Mutating a minibinder against AP complex subunit sigma

The target was AP complex subunit sigma from Bilateria, possibly a single domain of it: MQFMLLFSRQGKLRLQKWYVPLSDKEKKKITRELVQTVLARKPKMCSFLEWRDLKIVYKRYASLYFCCAIEDQDNELITLEIIHRYVELLDKYFGSVCELDIIFNFEKAYFILDEFLLGGEVQETSKKNVLKAIEQADLLQEKTENMYHSKSFIGYKKAY

The starting minibinder was: PSKLTPKEVAKFNEQLDDAEDFLDTQGDNFANPKDKEGIKEAIAVARAEVAEGAKSGSVSRKSIKLMLKKIRKTIKLALRLKKAA

Computed backbone of the complex, before any changes:
């Protein structure tokens, strides 16, 4: 996997994760072009498309699009399963997940993704173990916030 | 799911209008100004989903109600962090 993008039905970027070294200029260009291409597709079109030398796998969950770029040797069906698993992790953590949870808790959404994937590869397949690692990280964050006098409970940040 | 009726659209938009009006009356009551911006963005997302639900059957009433619930909860939490001016 070269990258994952989460964007709204309106084309607003909610999360971006890059596993390849690209400049910020190139990341913005790719993001704009892919978001436009995916949103222009009719609702009944398949979740796969070819873009440049990459395969794009995307899925919409309510108001949010999950979009992954993979190489020719990578499996599109495994990539769809990765998207589904990430949505399940978000759902178990936030409870009845929706786009607003990503807006309000941007840093946590990245943390969950990083516990699930390392370098674009599945690091942990057990939802229980991923959620346990996240729980341990939440405890550490709470201790740090108590030490520095609590920051905003809405943790949304710009994408990396 | 079926398209939202005009009555349902008006009811959801009224609840979003109430939330936005409440935010505007709070002035500096938010300890972190990013909380107010985040809540305004969430209201904009919910409005876009109401509009899509009126246009097509791609948006459930349950998802809009969930967004409203999360917006109200977040407003309450944000305001507890600051004394009135």
């Amino acid at each position: 996997m070269q990258f994952m993008l989460l964007f709204s039905r309106q084309g607003k970027l909610r999360l971006q994760k890059w596993y390849v070294p690209l400049s910020d200029k190139e990341k913005k260009k790719i993001t704009r072009e892919l978001v436009q291409t995916v949103l222009a597709r009719k609702p009944k079109m398949c979740s796969f498309l070819e873009w440049r030398d990459l395969k794009i796998v995307y899925k919409r969950y309510a108001s949010l699009y999950f979009c992954c770029a993979i190489e020719d040797q990578d499996n599109e069906l495994i990539t769809l399963e990765i998207i589904h698993r990430y949505v399940e992790l978000l759902d178990k953590y936030f409870g009845s997940v929706c786009e607003l949870d990503i807006i309000f808790n941007f840093e946590k959404a990245y943390f969950i993704l990083d516990e699930f994937l390392l370098g674009g590869e599945v690091q942990e397949t057990s939802k229980k173990n991923v959620l346990k690692a996240i729980e341990q990280a939440d405890l550490l964050q709470e201790k740090t916030e108590n030490m520095y006098h609590s920051k905003s409970f809405i943790g949304y940040k710009k994408a990396y | 799911p079926s398209k939202l009726t005009p009555k349902e659209v008006a009811k959801f938009n009224e609840q979003l209008d109430d939330a936005e009006d409440f935010l505007d009356t709070q002035g500096d009551n938010f300890a972190n100004p990013k909380d107010k911006e985040g809540i305004k963005e969430a209201i904009a997302v919910a409005r876009a989903e109401v509009a899509e639900g009126a246009k097509s059957g791609s948006v459930s009433r349950k998802s809009i109600k969930l967004m409203l619930k999360k917006i109200r909860k977040t407003i309450k939490l944000a305001l507890r962090l600051k004394k009135a001016a």

All structures and effects on binding described here were computed, not measured.

The starting design served as the template, the running best from which variants were made and against which they were judged. The first variant changed Gly38 to Val and Val45 to Arg, both in the binder's second helix. Gly38 had grazed target Ile103 and Phe104, while Val45 had rested against target Glu99 and Leu100. The pair was predicted to destabilize the complex severely, and no reliable binding pose emerged. A long, charged arginine may be a poor substitute for a compact valine beside Leu100, though neither mutation was tested alone.

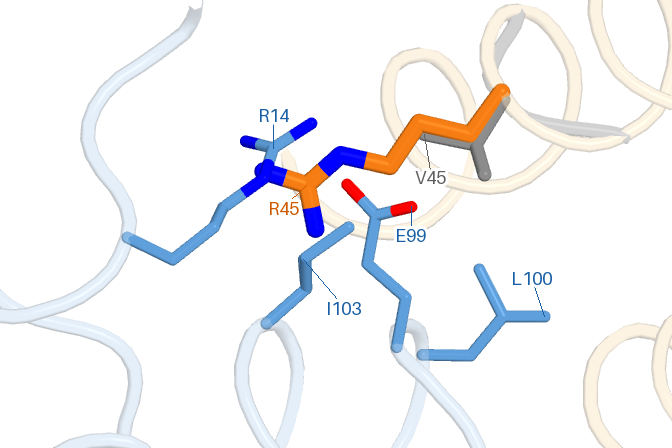
Val45 to Arg, overlaid on the template's pose near target Glu99 and Leu100, with the old side chain gray, the new one orange and target residues blue. Throughout, dashed lines are the polar contacts of just the one model drawn; the description keeps to bonds found in a majority of the models.

The next variant combined Ile39 to Pro in the second helix with Ser58 to Asn in a loop. Ile39 had leaned on target Ile154, and Ser58 had only brushed target Arg9 and Arg60. Expected affinity fell sharply, and the binder could not be placed with confidence. Proline lacks the backbone hydrogen that a helix uses for hydrogen bonding, so a distorted second helix is a plausible cause.

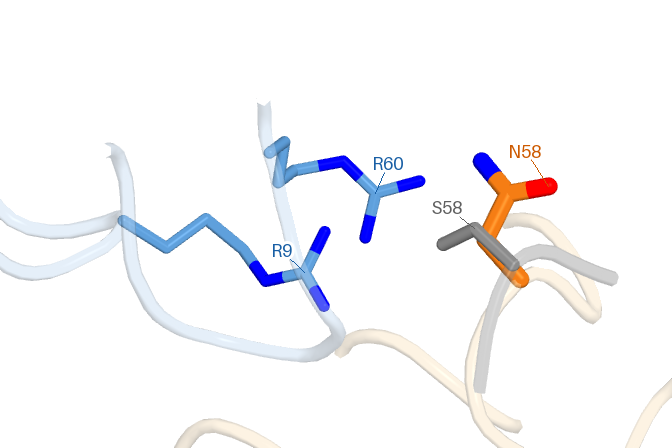
Ser58 to Asn, overlaid on the template's pose near target Arg9 and Arg60.

Glu41 to Trp and Glu49 to His altered two acids on the second helix. Glu41 had formed salt bridges with target Lys12 and Arg14 and touched Ile103; Glu49 had paired with target Arg9 and lay against Ser63. A large destabilization was predicted, with no dependable pose. Neither replacement carries a negative charge, which probably left these basic target residues without partners.

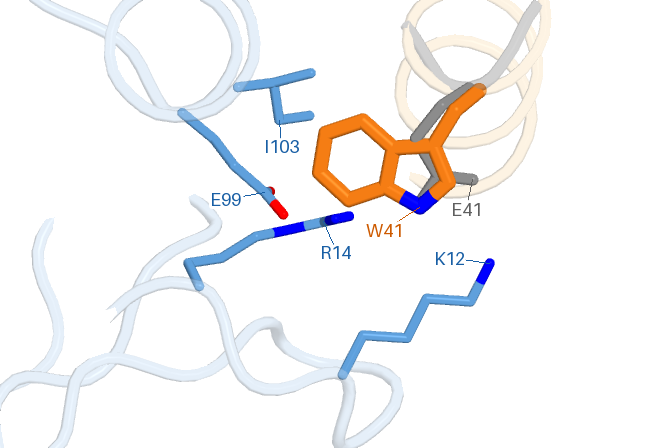
Glu41 to Trp, overlaid on the template's pose near target Lys12, Arg14 and Ile103.

Glu52 to Arg, in the second helix, came with Leu77 to Ile, in the third. The old residues had contacted target Arg9 and Phe153, respectively. This variant was expected to reduce affinity greatly, and its position on the target was uncertain. Putting a positive charge next to Arg9 could cause repulsion, although the change in shape at position 77 may also have mattered.

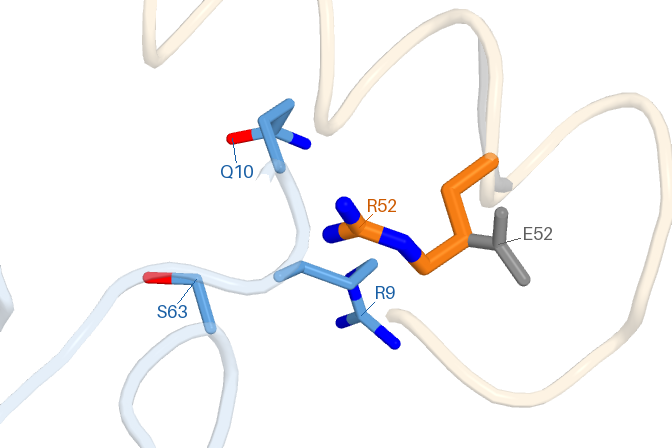
Glu52 to Arg, overlaid on the template's pose near target Arg9, Gln10 and Ser63.

Glu49 to His appeared again, now with Leu77 to Asp. In the template, Glu49 made the salt bridge to target Arg9 and Leu77 sat against target Phe153. The complex was predicted to be far less stable, and no convincing arrangement was found. Histidine is shorter than glutamate and mostly neutral, so a lost ion pair could explain both variants that contained it.

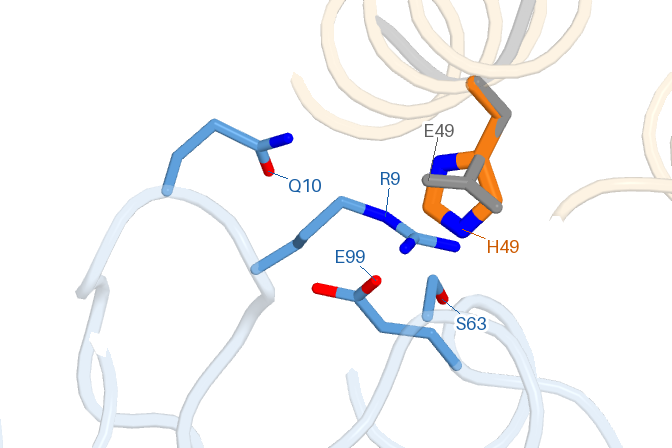
Glu49 to His, overlaid on the template's pose near target Arg9 and Ser63.

Two third-helix leucines changed together, Leu66 to Thr and Leu77 to Tyr. Leu66 had lain against Ser96 in a target loop, and Leu77 against target Phe153. The prediction was a steep drop in affinity, without a trustworthy pose. Threonine is shorter and less suited to helices than leucine and may have covered the loop poorly, but its effect could not be separated from the tyrosine's.

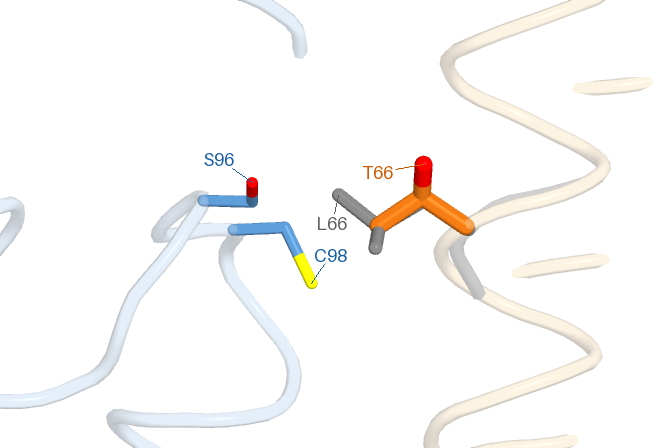
Leu66 to Thr, overlaid on the template's pose near target Ser96 and Cys98.

Also in the third helix, Met67 to Phe was paired with Ala78 to Asn. Met67 had pressed against target Leu100, whereas Ala78 had scarcely reached target Phe153. Together they were predicted to destabilize the complex strongly, leaving the docking unresolved. Methionine can bend around a neighboring side chain, and a rigid ring may not have fitted the same space.

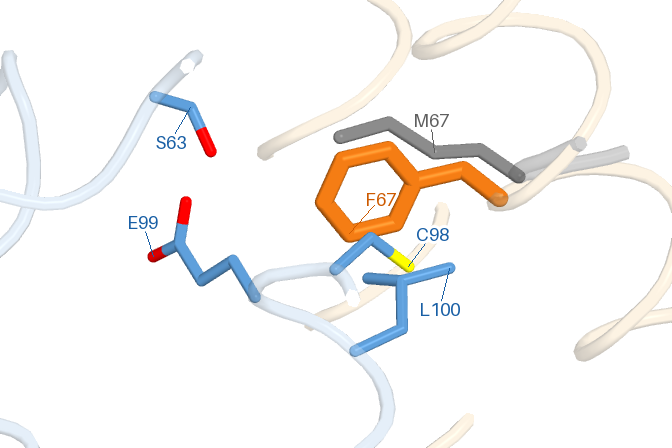
Met67 to Phe, overlaid on the template's pose near target Cys98, Glu99 and Leu100.

Asp35 to Glu and Glu37 to Phe fell early in the second helix. Asp35 had hydrogen-bonded to target Ser152 and touched Phe153 and Ile154, all near the target's C-terminus, while Glu37 had no lasting contact. The variant was expected to reduce affinity, though less drastically than the earlier ones. Its pose was also uncertain. The longer glutamate may have misplaced the hydrogen-bonding group, or the phenylalanine may have been unfavorable at a formerly charged site.

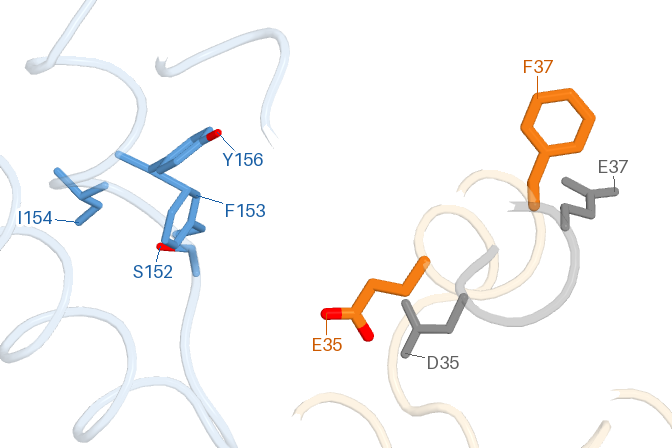
Asp35 to Glu and Glu37 to Phe, with target Ser152, Phe153 and Ile154.

Thr74 to Leu and Leu77 to Phe enlarged two side chains a turn apart on the third helix. Thr74 had contacted target Phe104, Phe153 and Ile154, and Leu77 had shared Phe153. Predicted stability dropped heavily, and no pose was well supported. Extra hydrophobic bulk might seem suited to such neighbors, and the contacts do not explain why it fared so poorly.

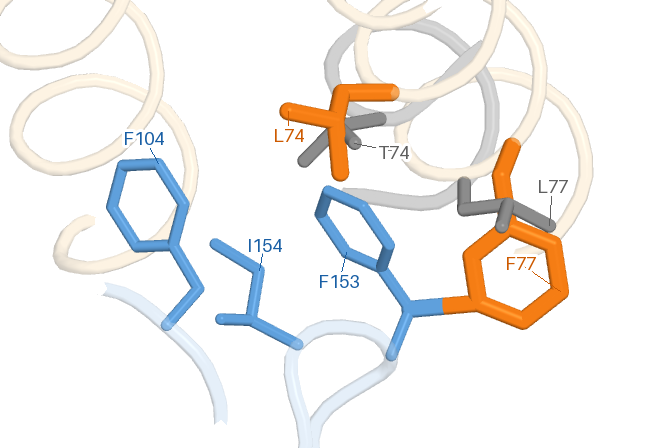
Thr74 to Leu and Leu77 to Phe, with target Phe104, Phe153 and Ile154.

Another variant joined Glu49 to Arg with the loop mutation Val59 to Pro. Both old residues had faced target Arg9, Glu49 through its salt bridge and Val59 through a glancing contact. Affinity was expected to be much lower, and the binder had no clear placement. Reversing the charge probably turned attraction into repulsion, and proline may also have reshaped the loop.

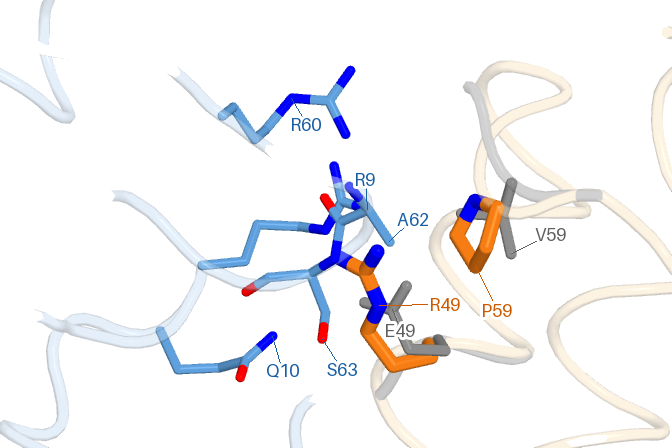
Glu49 to Arg and Val59 to Pro, overlaid on the template's pose near target Arg9, Arg60 and Ser63.

Glu41 to Ser and Glu52 to Ser shortened two second-helix acids. Glu41 had bridged target Lys12 and Arg14, and Glu52 had rested on target Arg9. These mutations were predicted to destabilize the complex markedly, again without a credible pose. Variants with a large and a small neutral residue at position 41 had now both suffered, suggesting that the lost charge mattered more than size.

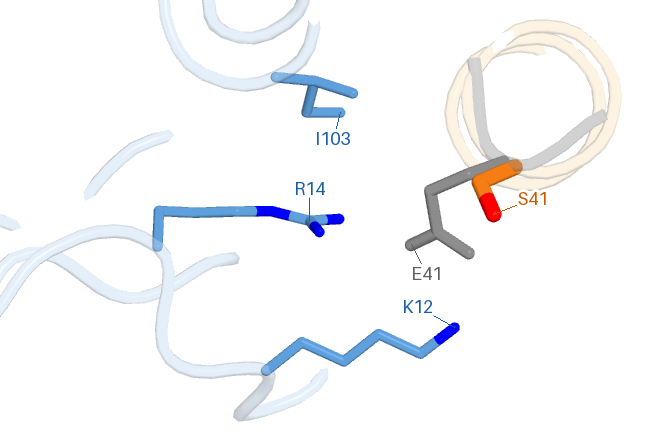
Glu41 to Ser, overlaid on the template's pose near target Lys12, Arg14 and Ile103.

Gly38 to Leu, in the second helix, was combined with Ile71 to Met, in the third. Gly38 had barely reached target Ile103 and Phe104, and Ile71 had sat against target Leu100. The pair was predicted to stabilize the complex greatly, and this variant became the template. Leu38 now packed against Phe104 and Met71 kept the Leu100 contact, while binder Asp35 and Thr74 lost touch with target Ile154.

Leucine plausibly covered a hydrophobic surface that glycine had left open, and it favors helices more than glycine or the valine tried earlier. Flexible methionine may also have fitted Leu100 better, so the gain could not be assigned to either mutation alone.

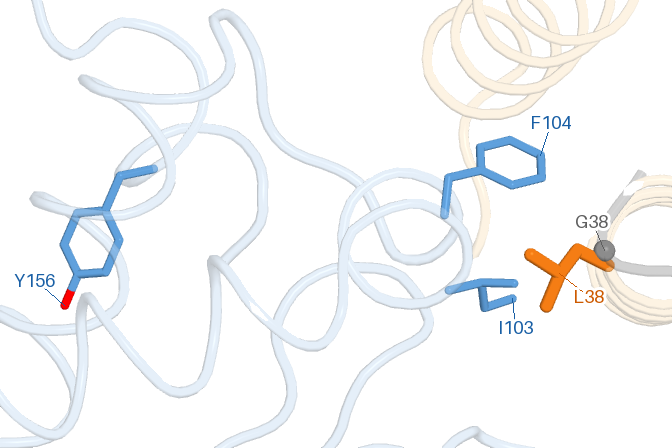
Gly38 to Leu, with target Ile103, Phe104 and Tyr156.

On this template, Ala48 to Val in the second helix accompanied Lys70 to Leu in the third. Ala48 had touched target Gln10. Lys70 had hydrogen-bonded to the backbone of target Gly95 and Ser96, lain along Cys98 and formed a salt bridge with Asp101. A major loss of affinity was predicted, and no reliable pose remained. Leucine can make none of lysine's polar interactions, which is the likeliest reason, although valine may also have crowded Gln10.

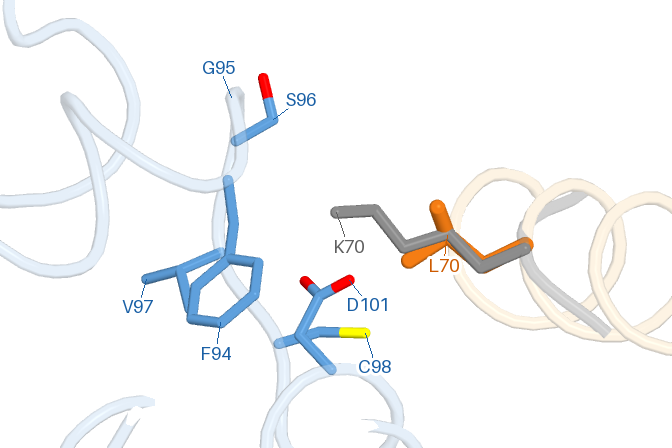
Lys70 to Leu, overlaid on the template's pose near target Gly95, Ser96, Cys98 and Asp101.

Glu49 to Arg returned alongside Met67 to Ser. The old residues had supplied the salt bridge to target Arg9 and a contact with target Leu100. The variant was expected to reduce affinity substantially, and its binding mode was undetermined. Two penalties probably combined, with like charges meeting at Arg9 and a small polar serine leaving Leu100 less covered.

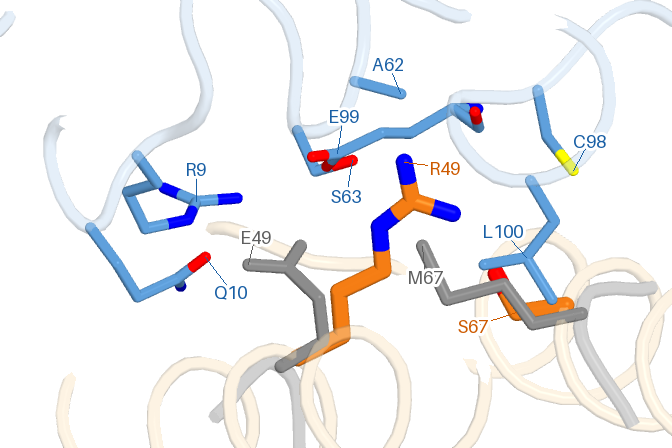
Glu49 to Arg and Met67 to Ser, overlaid on the template's pose near target Arg9, Ser63 and Leu100.

Thr74 to Lys and Leu77 to Glu put charges on the third helix. In the current template, Thr74 touched only target Phe104, and Leu77 no longer had a steady partner. The pair was expected to enhance affinity, and both mutations were carried into a new template. Lys74 still lay against Phe104 and Glu77 stayed clear of the target, so the contacts offer little explanation. The two charges, a turn apart, may have steadied the helix by pairing with each other. Earlier changes at position 77 had been made while it still touched target Phe153, and with different partner mutations.

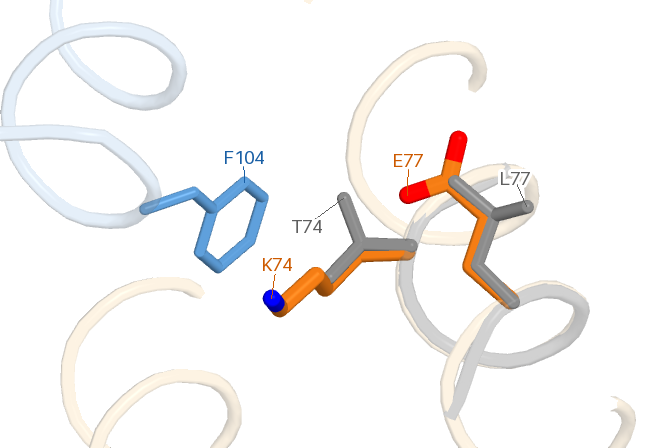
Thr74 to Lys and Leu77 to Glu beside target Phe104, with the earlier binder overlaid on the variant's pose.

Leu38 to Gly and Glu49 to Ala trimmed two second-helix side chains. Leu38 had covered target Phe104, and Glu49 had paired with target Arg9. The predicted result was a much less stable complex with no well-defined pose. Removing a hydrophobic contact and a salt bridge together probably weakened two separate parts of the interface.

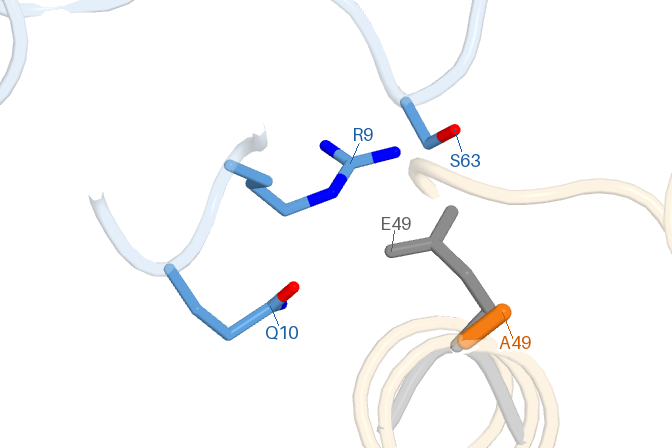
Glu49 to Ala, overlaid on the template's pose near target Arg9, Gln10 and Ser63.

Leu38 to Gly was also tried with Phe12 to Tyr in the binder's first helix. Unlike Leu38, which rested on target Phe104, Phe12 had no persistent target contact. This variant was expected to reduce affinity, and the template was kept. Tyr12 stayed off the target and Gly38 only skimmed Ile103 and Phe104, pointing to the lost leucine packing as the likely cause. The milder decline than in the preceding variant also suggested that Glu49 mattered in its own right.

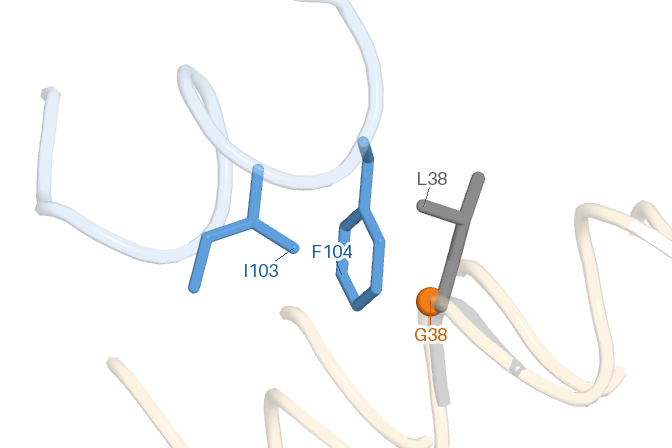
Leu38 to Gly, with target Ile103 and Phe104.

The best design overall carried Gly38 to Leu, Ile71 to Met, Thr74 to Lys and Leu77 to Glu. It had a confidently modelled interface and was predicted to form a far more stable complex than the starting design.

Its sequence was: PSKLTPKEVAKFNEQLDDAEDFLDTQGDNFANPKDKELIKEAIAVARAEVAEGAKSGSVSRKSIKLMLKKMRKKIKEALRLKKAA

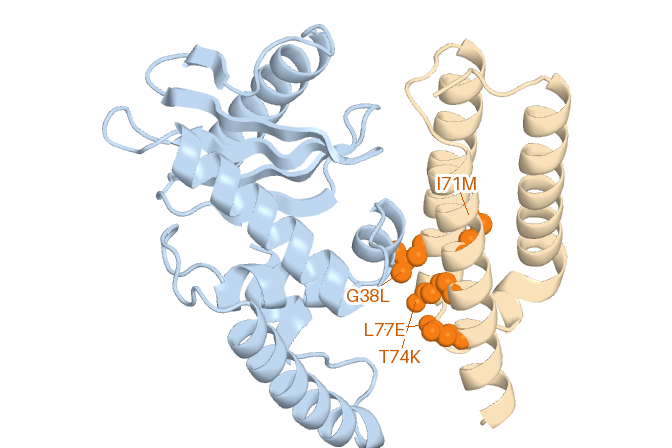
The whole final complex, with the target pale blue, the binder pale orange and side chains that differ from the start as orange spheres.

The predictions favored a binder that covers the target's helical Leu100 and Phe104 with nonpolar side chains from its second and third helices. Binder Leu38, Ala42 and Lys74, whose long stem is hydrocarbon, met Phe104, while Ala42, Val45, Met67 and Met71 surrounded Leu100. Beside this patch, the favored residues were acids at binder positions 41 and 49, pairing with target Lys12, Arg14 and Arg9, with Glu52 also against Arg9. A lysine at binder position 70 reached target Asp101 and the backbone of Phe94, Gly95 and Ser96. Binder Leu66 lay on the same target loop, and small Ala48 sat against target Gln10. Steady contacts with target Ser152, Phe153 and Ile154 were absent from the best design and appeared dispensable.

The predictions disfavored variants that removed or reversed those charges, put proline in the second helix, returned position 38 to glycine, or placed arginine, serine or a rigid ring against target Leu100. Because mutations always came in pairs, these preferences for individual positions remain inferences.